A tyrosine on one strand of the target, a DUF5017 domain-containing protein from Pinibacter, offers the starting nanobody both a ring to lean on and a hydrogen-bonding partner. Hydrophobic and acidic side chains lie around it. Every structure and binding effect here is predicted by evaluating modelled interfaces, not measured.

Target: MKTKGLLFGLIAIVSTFTLGSCKKDNTPSNSFSYNSQSYETLYAFGAGESSGSASYTDVTFLSYNPTLSATTTKVSAGFIEFGSFPLAAGTYTYKAFDDPAFDATKNFADADFGINMNFKDGDYDDASGTQLNEADITSGTITVEKSGDVYTFTYNITYKTGTVSGRYNGKVTGL

Starting nanobody: DVQLQASGGGSVQAGGSLRLSCVASQNIVTLLTMGWYRQVPGSQRERVALIKIVVPSYAGSVEGRFTISRDNAKNSIYLQMNNLKPEDSAVYYCRATLTQIYWGQGTQVTVSS

Predicted structure:
């Protein structure tokens, strides 16, 4: 009788609120946010070449897996270019490649994002949705961590129209 | 495996135009990036233009003169090269990526004064 309508009911409600909220917030998602909206990027693909001073690494974060059939009608993606290959762990800030102060060990060269682009059968429309292009970057920081073949990217890139904040943890196919 | 066939090279006078074509052996909508690279003898290969899921990228030396495009129905990408200069002379290669890098055979572009 006394355990029935008692402290455990109230404790359980409070604990469920606390635990549910904390647990959902404790797992970082592979996503980016822009204007208070979140866009999943569950897949990452990369490619790079070493050609002396012309080395680069490109990384693409995707809301879909391009190696599989997709049924979605909208996709979101991010593209980031670094000036070195292989891509080293470190913290990188934005500079254009043609900036005389560009330093491949400290800078990334490009970051473009497409949000809710029309998509059908692998055919995307990069003139649809929201486009955030290098020309509008005012500042940005990308932190790259590596553990074996697992990368963690954490990025904050400010465009004239707003900031993209995002994270990816996982393997990058092609790197 | 993805097979890439580049064509459309040739000789042209400075100020002229050429259009390169690259046909893929599979549906190009499944390829993450496709692009054009060029190489002169004794130099490293350099990226000229790249189609990616967001806006295309261009080398600064060709921006405003070259345009990359794709035609999904023909499994092809193109490089329209306008106002050609002697320094654009090179072997041009088509490249695609998904899980690995795929290269086409080169096509020679020669621009004479």
């Amino acid at each position: 009788m006394k355990t029935k309508g008692l402290l455990f009911g109230l404790i359980a409600i409070v604990s469920t609120f606390t635990l549910g909220s904390c647990k959902k917030d404790n797992t970082p998602s592979n996503s980016f946010s822009y204007n208070s909206q979140s866009y999943e990027t569950l897949y990452a693909f990369g490619a790079g070449e070493s050609s002396g001073s012309a080395s680069y690494t490109d990384v693409t974060f995707l809301s879909y897996n391009p190696t599989l059939s997709a049924t979605t009608t909208k996709v979101s993606a991010g593209f980031i270019e670094f000036g070195s290959f292989p891509l080293a762990a470190g913290t990188y800030t934005y500079k254009a490649f043609d900036d005389p102060a560009f330093d491949a060990t400290k800078n990334f060269a490009d970051a473009d994002f497409g949000i809710n682009m029309n998509f059908k059968d692998g055919d995307y429309d990069d003139a649809s949705g929201t486009q955030l292009n290098e020309a509008d970057i005012t500042s940005g920081t990308i932190t790259v961590e590596k553990s074996g073949d697992v990368y963690t990217f954490t990025y904050n890139i400010t465009y004239k129209t707003g900031t993209v904040s995002g994270r990816y943890n996982g393997k990058v196919t092609g790197l | 495996d993805v097979q890439l066939q580049a064509s459309g090279g040739g000789s042209v006078q400075a100020g002229g135009s050429l259009r390169l074509s690259c046909v893929a052996s599979q549906n190009i909508v499944t390829l993450l990036t496709m692009g054009w690279y060029r190489q002169v003898p004794g130099s490293q290969r350099e990226r000229v233009a790249l189609i990616k899921i967001v806006v295309p990228s261009y080398a600064g030396s060709v921006e405003g003169r070259f345009t990359i495009s794709r035609d999904n129905a023909k499994n092809s990408i193109y490089l329209q090269m306008n106002n050609l200069k002697p320094e654009d002379s090179a072997v041009y290669y088509c490249r695609a990526t998904l899980t690995q890098i795929y290269w086409g055979q080169g096509t020679q572009v020669t621009v004479s004064s």

Numbering runs sequentially along each chain, not by an antibody scheme. Edited residues are the binder's, the residues they touch are the target's, and each mutant is built on and compared with the running best.

## Positions 53 and 98

Ile53 in CDR2 touches Leu62, Tyr64, Ala77 and Tyr124, while Leu98 in CDR3 touches Phe45, Pro66 and Thr67. Is Ile53Leu/Leu98Tyr positive, negative or null for affinity?

Negative, the prediction says. Leu53 loses Leu62, Tyr64 and a backbone hydrogen bond to Tyr124, and Tyr98 keeps only Thr67. Thinner hydrophobic packing probably explains it.

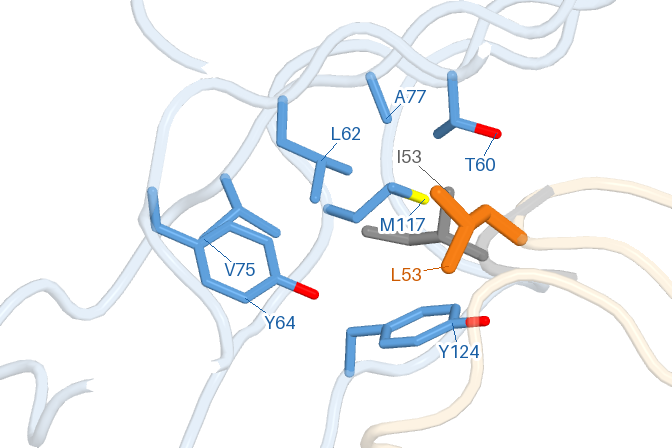
Ile53Leu near target Leu62, Ala77 and Tyr124, with the old side chain gray, the new one orange and target residues blue. In every panel, a dashed line is a polar contact in that particular model; the text counts only contacts that most of the models share.

## Positions 33 and 56

Thr33 in CDR1 has no steady contact, and Pro56 in CDR2 grazes Asp126. Should I prioritize Thr33Ile/Pro56Thr?

Yes, predicted binding rises, and this becomes the running best. Ile33 packs against Asp58, Thr60 and Phe79, while Thr56 hydrogen-bonds to Tyr124 and Asn133. Isoleucine adds nonpolar surface, and threonine offers a hydroxyl and backbone NH that proline lacks, so either could help.

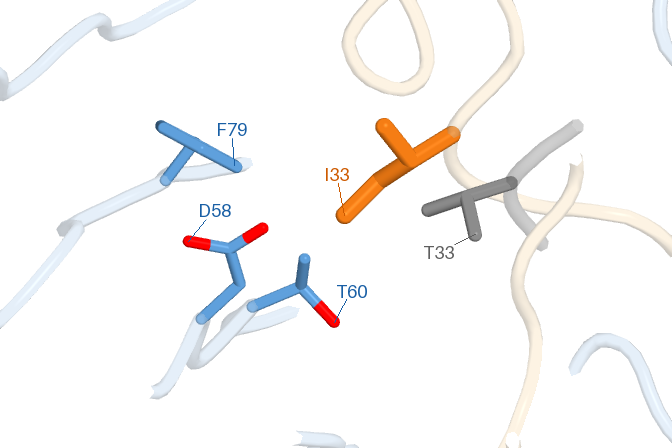
Thr33Ile beside target Asp58, Thr60 and Phe79.

## Positions 54 and 98

Val54 in CDR2 nestles among Val75, Gly114, Met117, Phe119 and Tyr124, and Leu98 rests on Phe45. What would you expect Val54Ile/Leu98Trp to do to binding?

Weaken it greatly, by prediction. Ile54 trades Val75, Phe119 and Tyr124 for Ala77 and Phe113, while Trp98 keeps Phe45 and adds Thr67. The pocket around Val54 may lack room for another carbon.

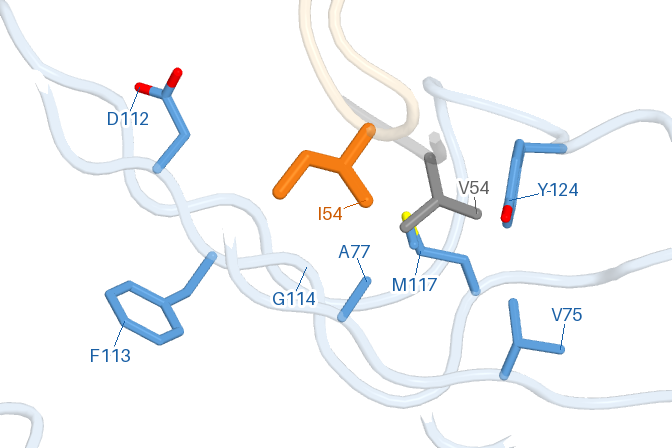
Val54Ile among target Val75, Ala77, Phe113 and Met117.

## Positions 32 and 57

Leu32 in CDR1 sits against Phe45, Leu62 and Pro66, while Ser57 in CDR2 brushes Asp112, Asn133 and Glu134. Is Leu32Phe/Ser57Lys a weaker or stronger partner?

Much weaker, as modelled. The binder shifts, and Phe32 finds no steady contact. Lys57 forms salt bridges with Asp110 and Glu134, but these apparently cannot offset the lost packing.

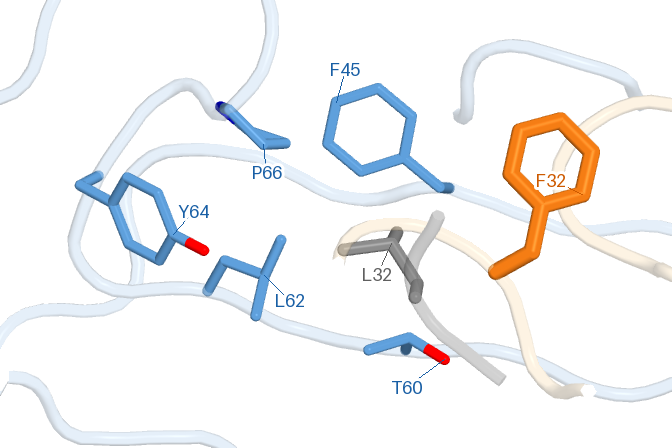
Leu32Phe near target Phe45, Leu62 and Pro66.

## Positions 30 and 52

Thr30 in CDR1 grazes Pro66. Lys52 in CDR2 lies against Phe79 and pairs with Asp110, Asp112 and Glu134. How does Thr30Asp/Lys52Tyr rate for affinity?

Strongly negative, in the model. Asp30 still only grazes Pro66. Tyr52 gains packing and hydrogen bonds to the backbone of Phe79 and Asp112, but the salt bridges vanish. This acidic patch probably favors a positive charge.

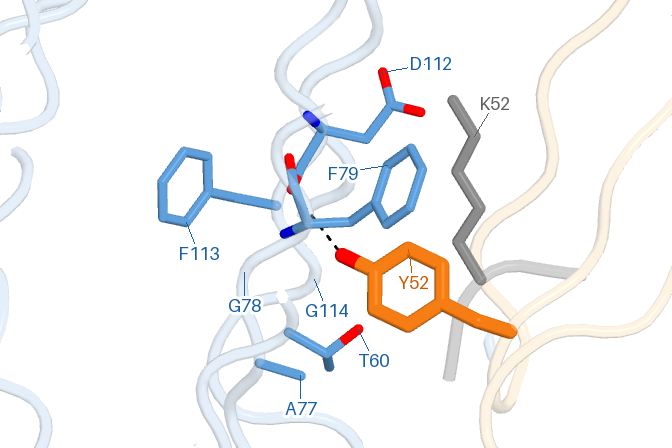
Lys52Tyr beside target Thr60, Phe79 and Asp112.

## Positions 29 and 57

Val29 in CDR1 touches Asp121, and Ser57 skims Asp112, Asn133 and Glu134. Does Val29Thr/Ser57Thr deserve priority?

Yes, computed binding improves, making this the running best. Thr29 still touches Asp121, and Thr57 remains peripheral. The contacts do not explain the gain.

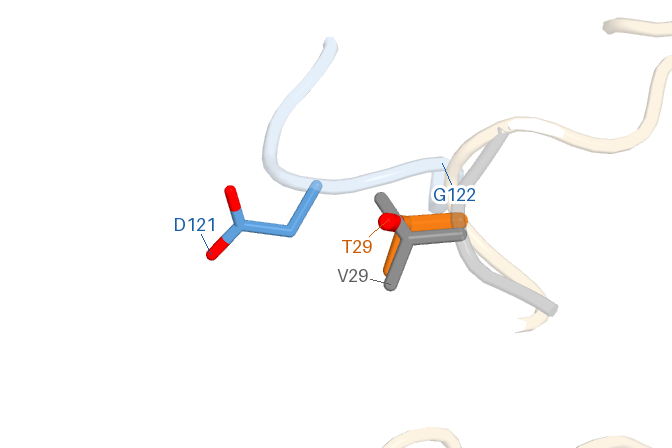
Val29Thr beside target Asp121 and Gly122.

## Positions 29 and 32

Thr29 rests on Asp121, and Leu32 on Phe45, Leu62 and Pro66. What should Thr29Asn/Leu32Trp do to binding strength?

It is predicted to lower it sharply. Asn29 only skims Gly122 and Asp123, and Trp32 has no lasting contact. The large indole may not fit where leucine does.

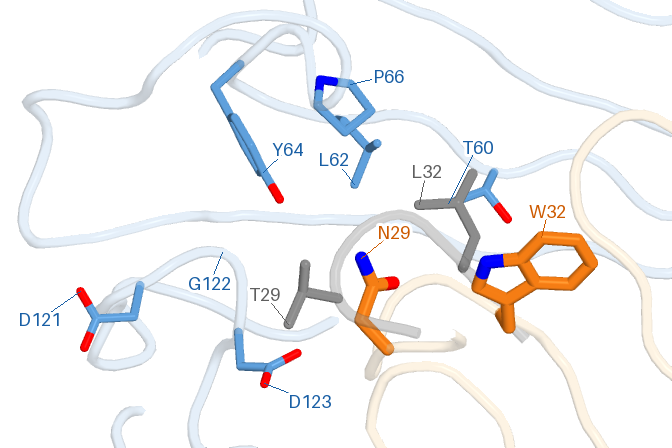
Thr29Asn/Leu32Trp near target Leu62, Pro66, Asp121 and Gly122.

## Positions 53 and 97

Ile53 now packs against Thr60, Leu62 and Ala77, while Thr97 in CDR3 grazes Ala47. Does Ile53Phe/Thr97Tyr make a weaker or stronger partner?

Far weaker, the model suggests. Phe53 exchanges Thr60 and Leu62 for Met117 and Tyr124, and Tyr97 hydrogen-bonds to the backbone of Phe45 and Asp58. The binder moves, and its Val54 leaves Val75 and Gly114, so the rings may prop it out of place.

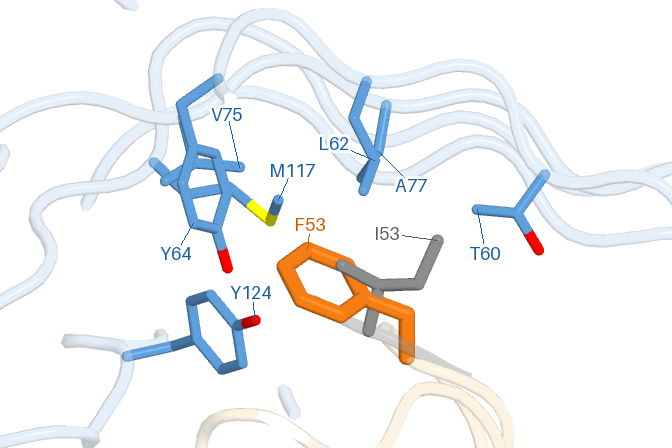
Ile53Phe among target Leu62, Ala77, Met117 and Tyr124.

## Positions 29 and 55

Thr29 contacts Asp121, and Val55 in CDR2 contacts Asp112 and Gln131. Would you rate Thr29Asp/Val55Tyr positive, negative or null?

Negative for predicted affinity. Asp29 hardly reaches Asp121, plausibly because like charges repel. Tyr55 keeps Asp112 but swaps Gln131 for Asn133, and may share the blame.

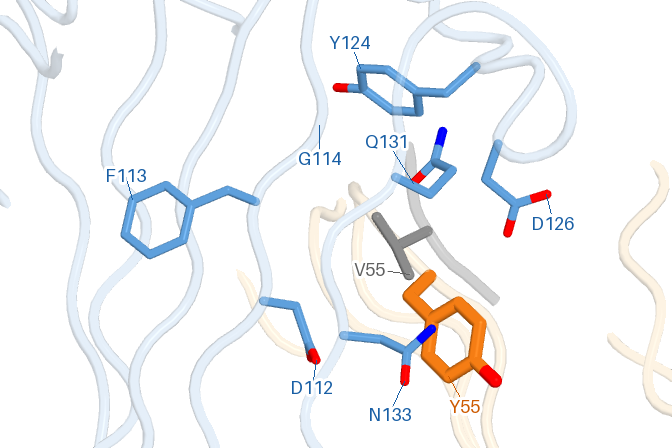
Val55Tyr near target Asp112, Gln131 and Asn133.

## Positions 30 and 32

Thr30 brushes Pro66, while Leu32 covers Phe45, Leu62 and Pro66. Should Thr30Arg/Leu32Asn be among the first binders I make?

No, expected binding falls steeply. Arg30 reaches Gly122, but Asn32 holds no steady contact. A polar amide is probably a poor match for that hydrophobic patch.

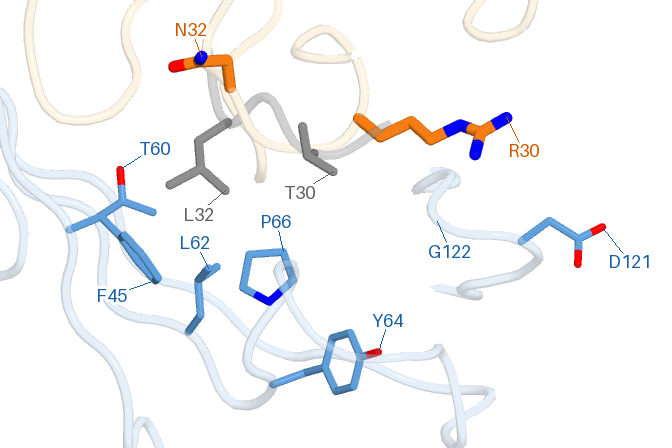
Thr30Arg/Leu32Asn near target Phe45, Leu62, Pro66 and Gly122.

## Positions 32 and 53

Leu32 and Ile53 both lean on Leu62, the former also on Phe45 and Pro66, the latter on Thr60 and Ala77. What effect would you expect from Leu32Trp/Ile53Asn?

A large drop in predicted binding. The binder repositions, Trp32 settles on nothing, and Asn53 offers only a hydrogen bond to Tyr124. Losing both anchors on Leu62 is the likely cause.

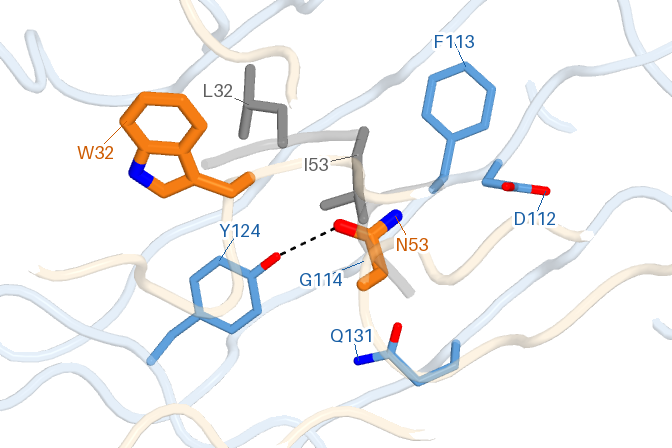
Leu32Trp/Ile53Asn near target Asp112, Phe113 and Tyr124, with the old binder laid onto the new pose.

## Positions 32 and 57 again

Leu32 meets Phe45, Leu62 and Pro66, and Thr57 grazes Asp112 and Asn133. Is Leu32Phe/Thr57Gly the weaker or stronger partner?

Much weaker, by computation. This time Phe32 packs on Phe45, Thr60 and Pro66, but it misses Leu62 and the binder again shifts. Gly57 has no steady contact. Even when it finds partners, the ring seems to disturb the fit, though glycine may also loosen CDR2.

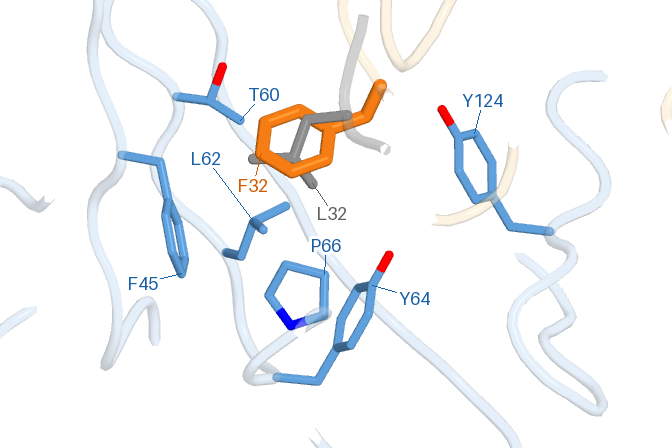
Leu32Phe among target Phe45, Thr60, Leu62 and Pro66.

## Positions 55 and 98

Val55 touches Asp112 and Gln131, and Leu98 touches Phe45. Positive, negative or null: where does Val55Leu/Leu98Ile fall?

Heavily negative, as predicted. Leu55 adds Asn133, but Ile98 only brushes Phe45, and the binder's Leu32 loses Leu62. Branching nearer the backbone may shorten the reach of position 98.

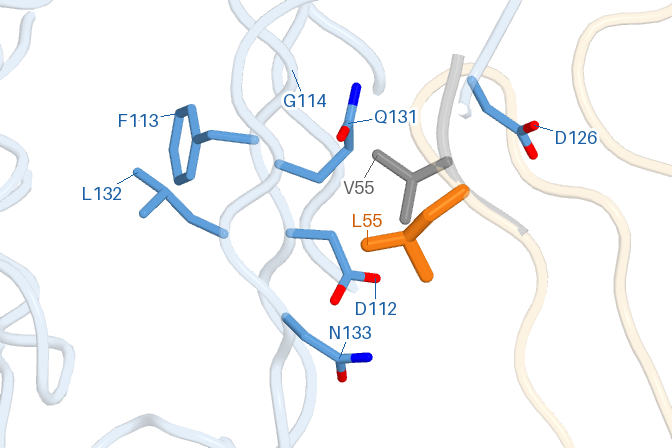
Val55Leu near target Asp112, Gln131 and Asn133.

## Positions 56 and 57

Thr56 hydrogen-bonds to Tyr124, while Thr57 skims Asp112 and Asn133. Should I prioritize Thr56Pro/Thr57Ser, which restores both starting residues?

No, modelled binding falls. Ser57 gains a hydrogen bond to Asp110, but Pro56 loses the bonds to Tyr124 and merely grazes Asp126. Those bonds probably matter, although position 56 never changes alone.

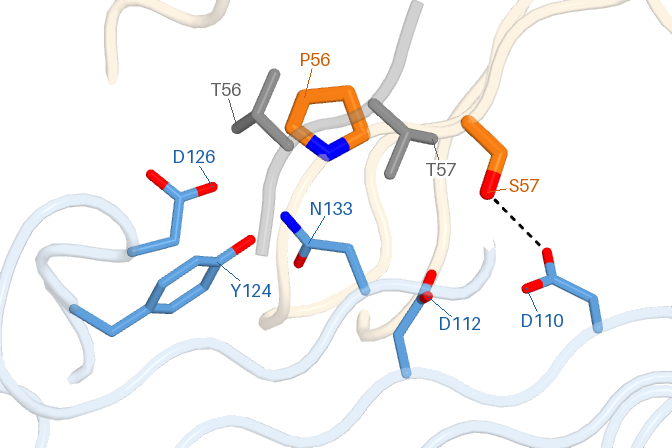
Thr56Pro/Thr57Ser near target Asp110, Tyr124 and Asp126.

## Positions 33 and 54

Ile33 lies on Asp58 and Phe79, and Val54 sits among Val75, Gly114, Met117, Phe119 and Tyr124. What might Ile33Pro/Val54Ile do to binding?

Weaken it severely, the prediction says. Pro33 leaves Phe79, and the binder's Leu32 loses Phe45 and Leu62, so proline may distort CDR1. Ile54 gains a backbone hydrogen bond to Tyr124 but again misses Val75 and Phe119.

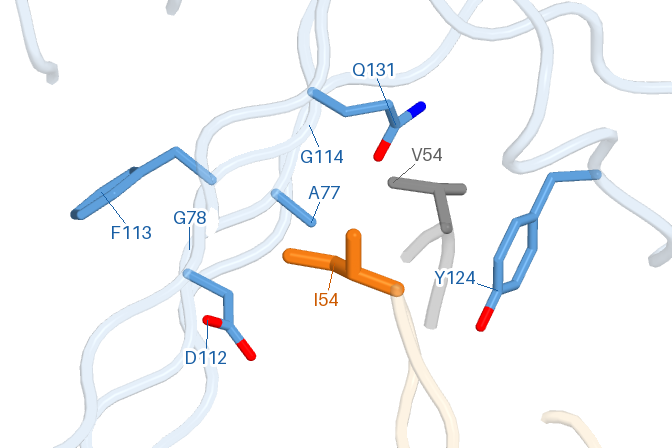
Val54Ile near target Ala77, Asp112, Phe113 and Tyr124.

## What does this target want from a binder?

The best design overall carries Val29Thr/Thr33Ile/Pro56Thr/Ser57Thr. It is predicted to bind far better than the start, with a confidently modelled interface.

Final nanobody: DVQLQASGGGSVQAGGSLRLSCVASQNITTLLIMGWYRQVPGSQRERVALIKIVVTTYAGSVEGRFTISRDNAKNSIYLQMNNLKPEDSAVYYCRATLTQIYWGQGTQVTVSS

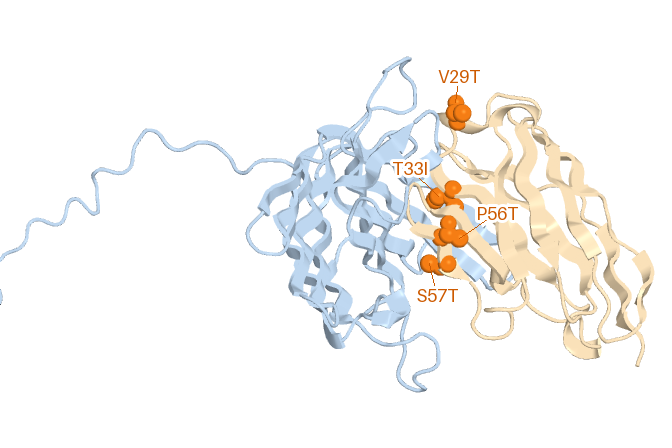
The final complex, with the target pale blue, the binder pale orange and side chains that differ from the start as orange spheres.

The predictions favor closely fitted aliphatic side chains at the core: the binder's Leu32 and Ile53 on target Leu62, Ile33 on Phe79, Val54 beside Val75 and Phe119, and Leu98 on Phe45. They favor Thr56 as a hydrogen-bonding partner for target Tyr124, and Lys52 against Asp110 and Asp112. The binder's unedited Arg47, Arg70 and Arg95 also pair with target aspartates.

The predictions disfavor aromatic rings or asparagine at binder positions 32 and 53, extra bulk at 54 or 55, replacing Leu98, proline at 33 or 56, an acid at 29 and losing the charge at 52. Because the edits come in pairs, each preference is an inference. Throughout, new contacts seem not to repay a disturbed hydrophobic core.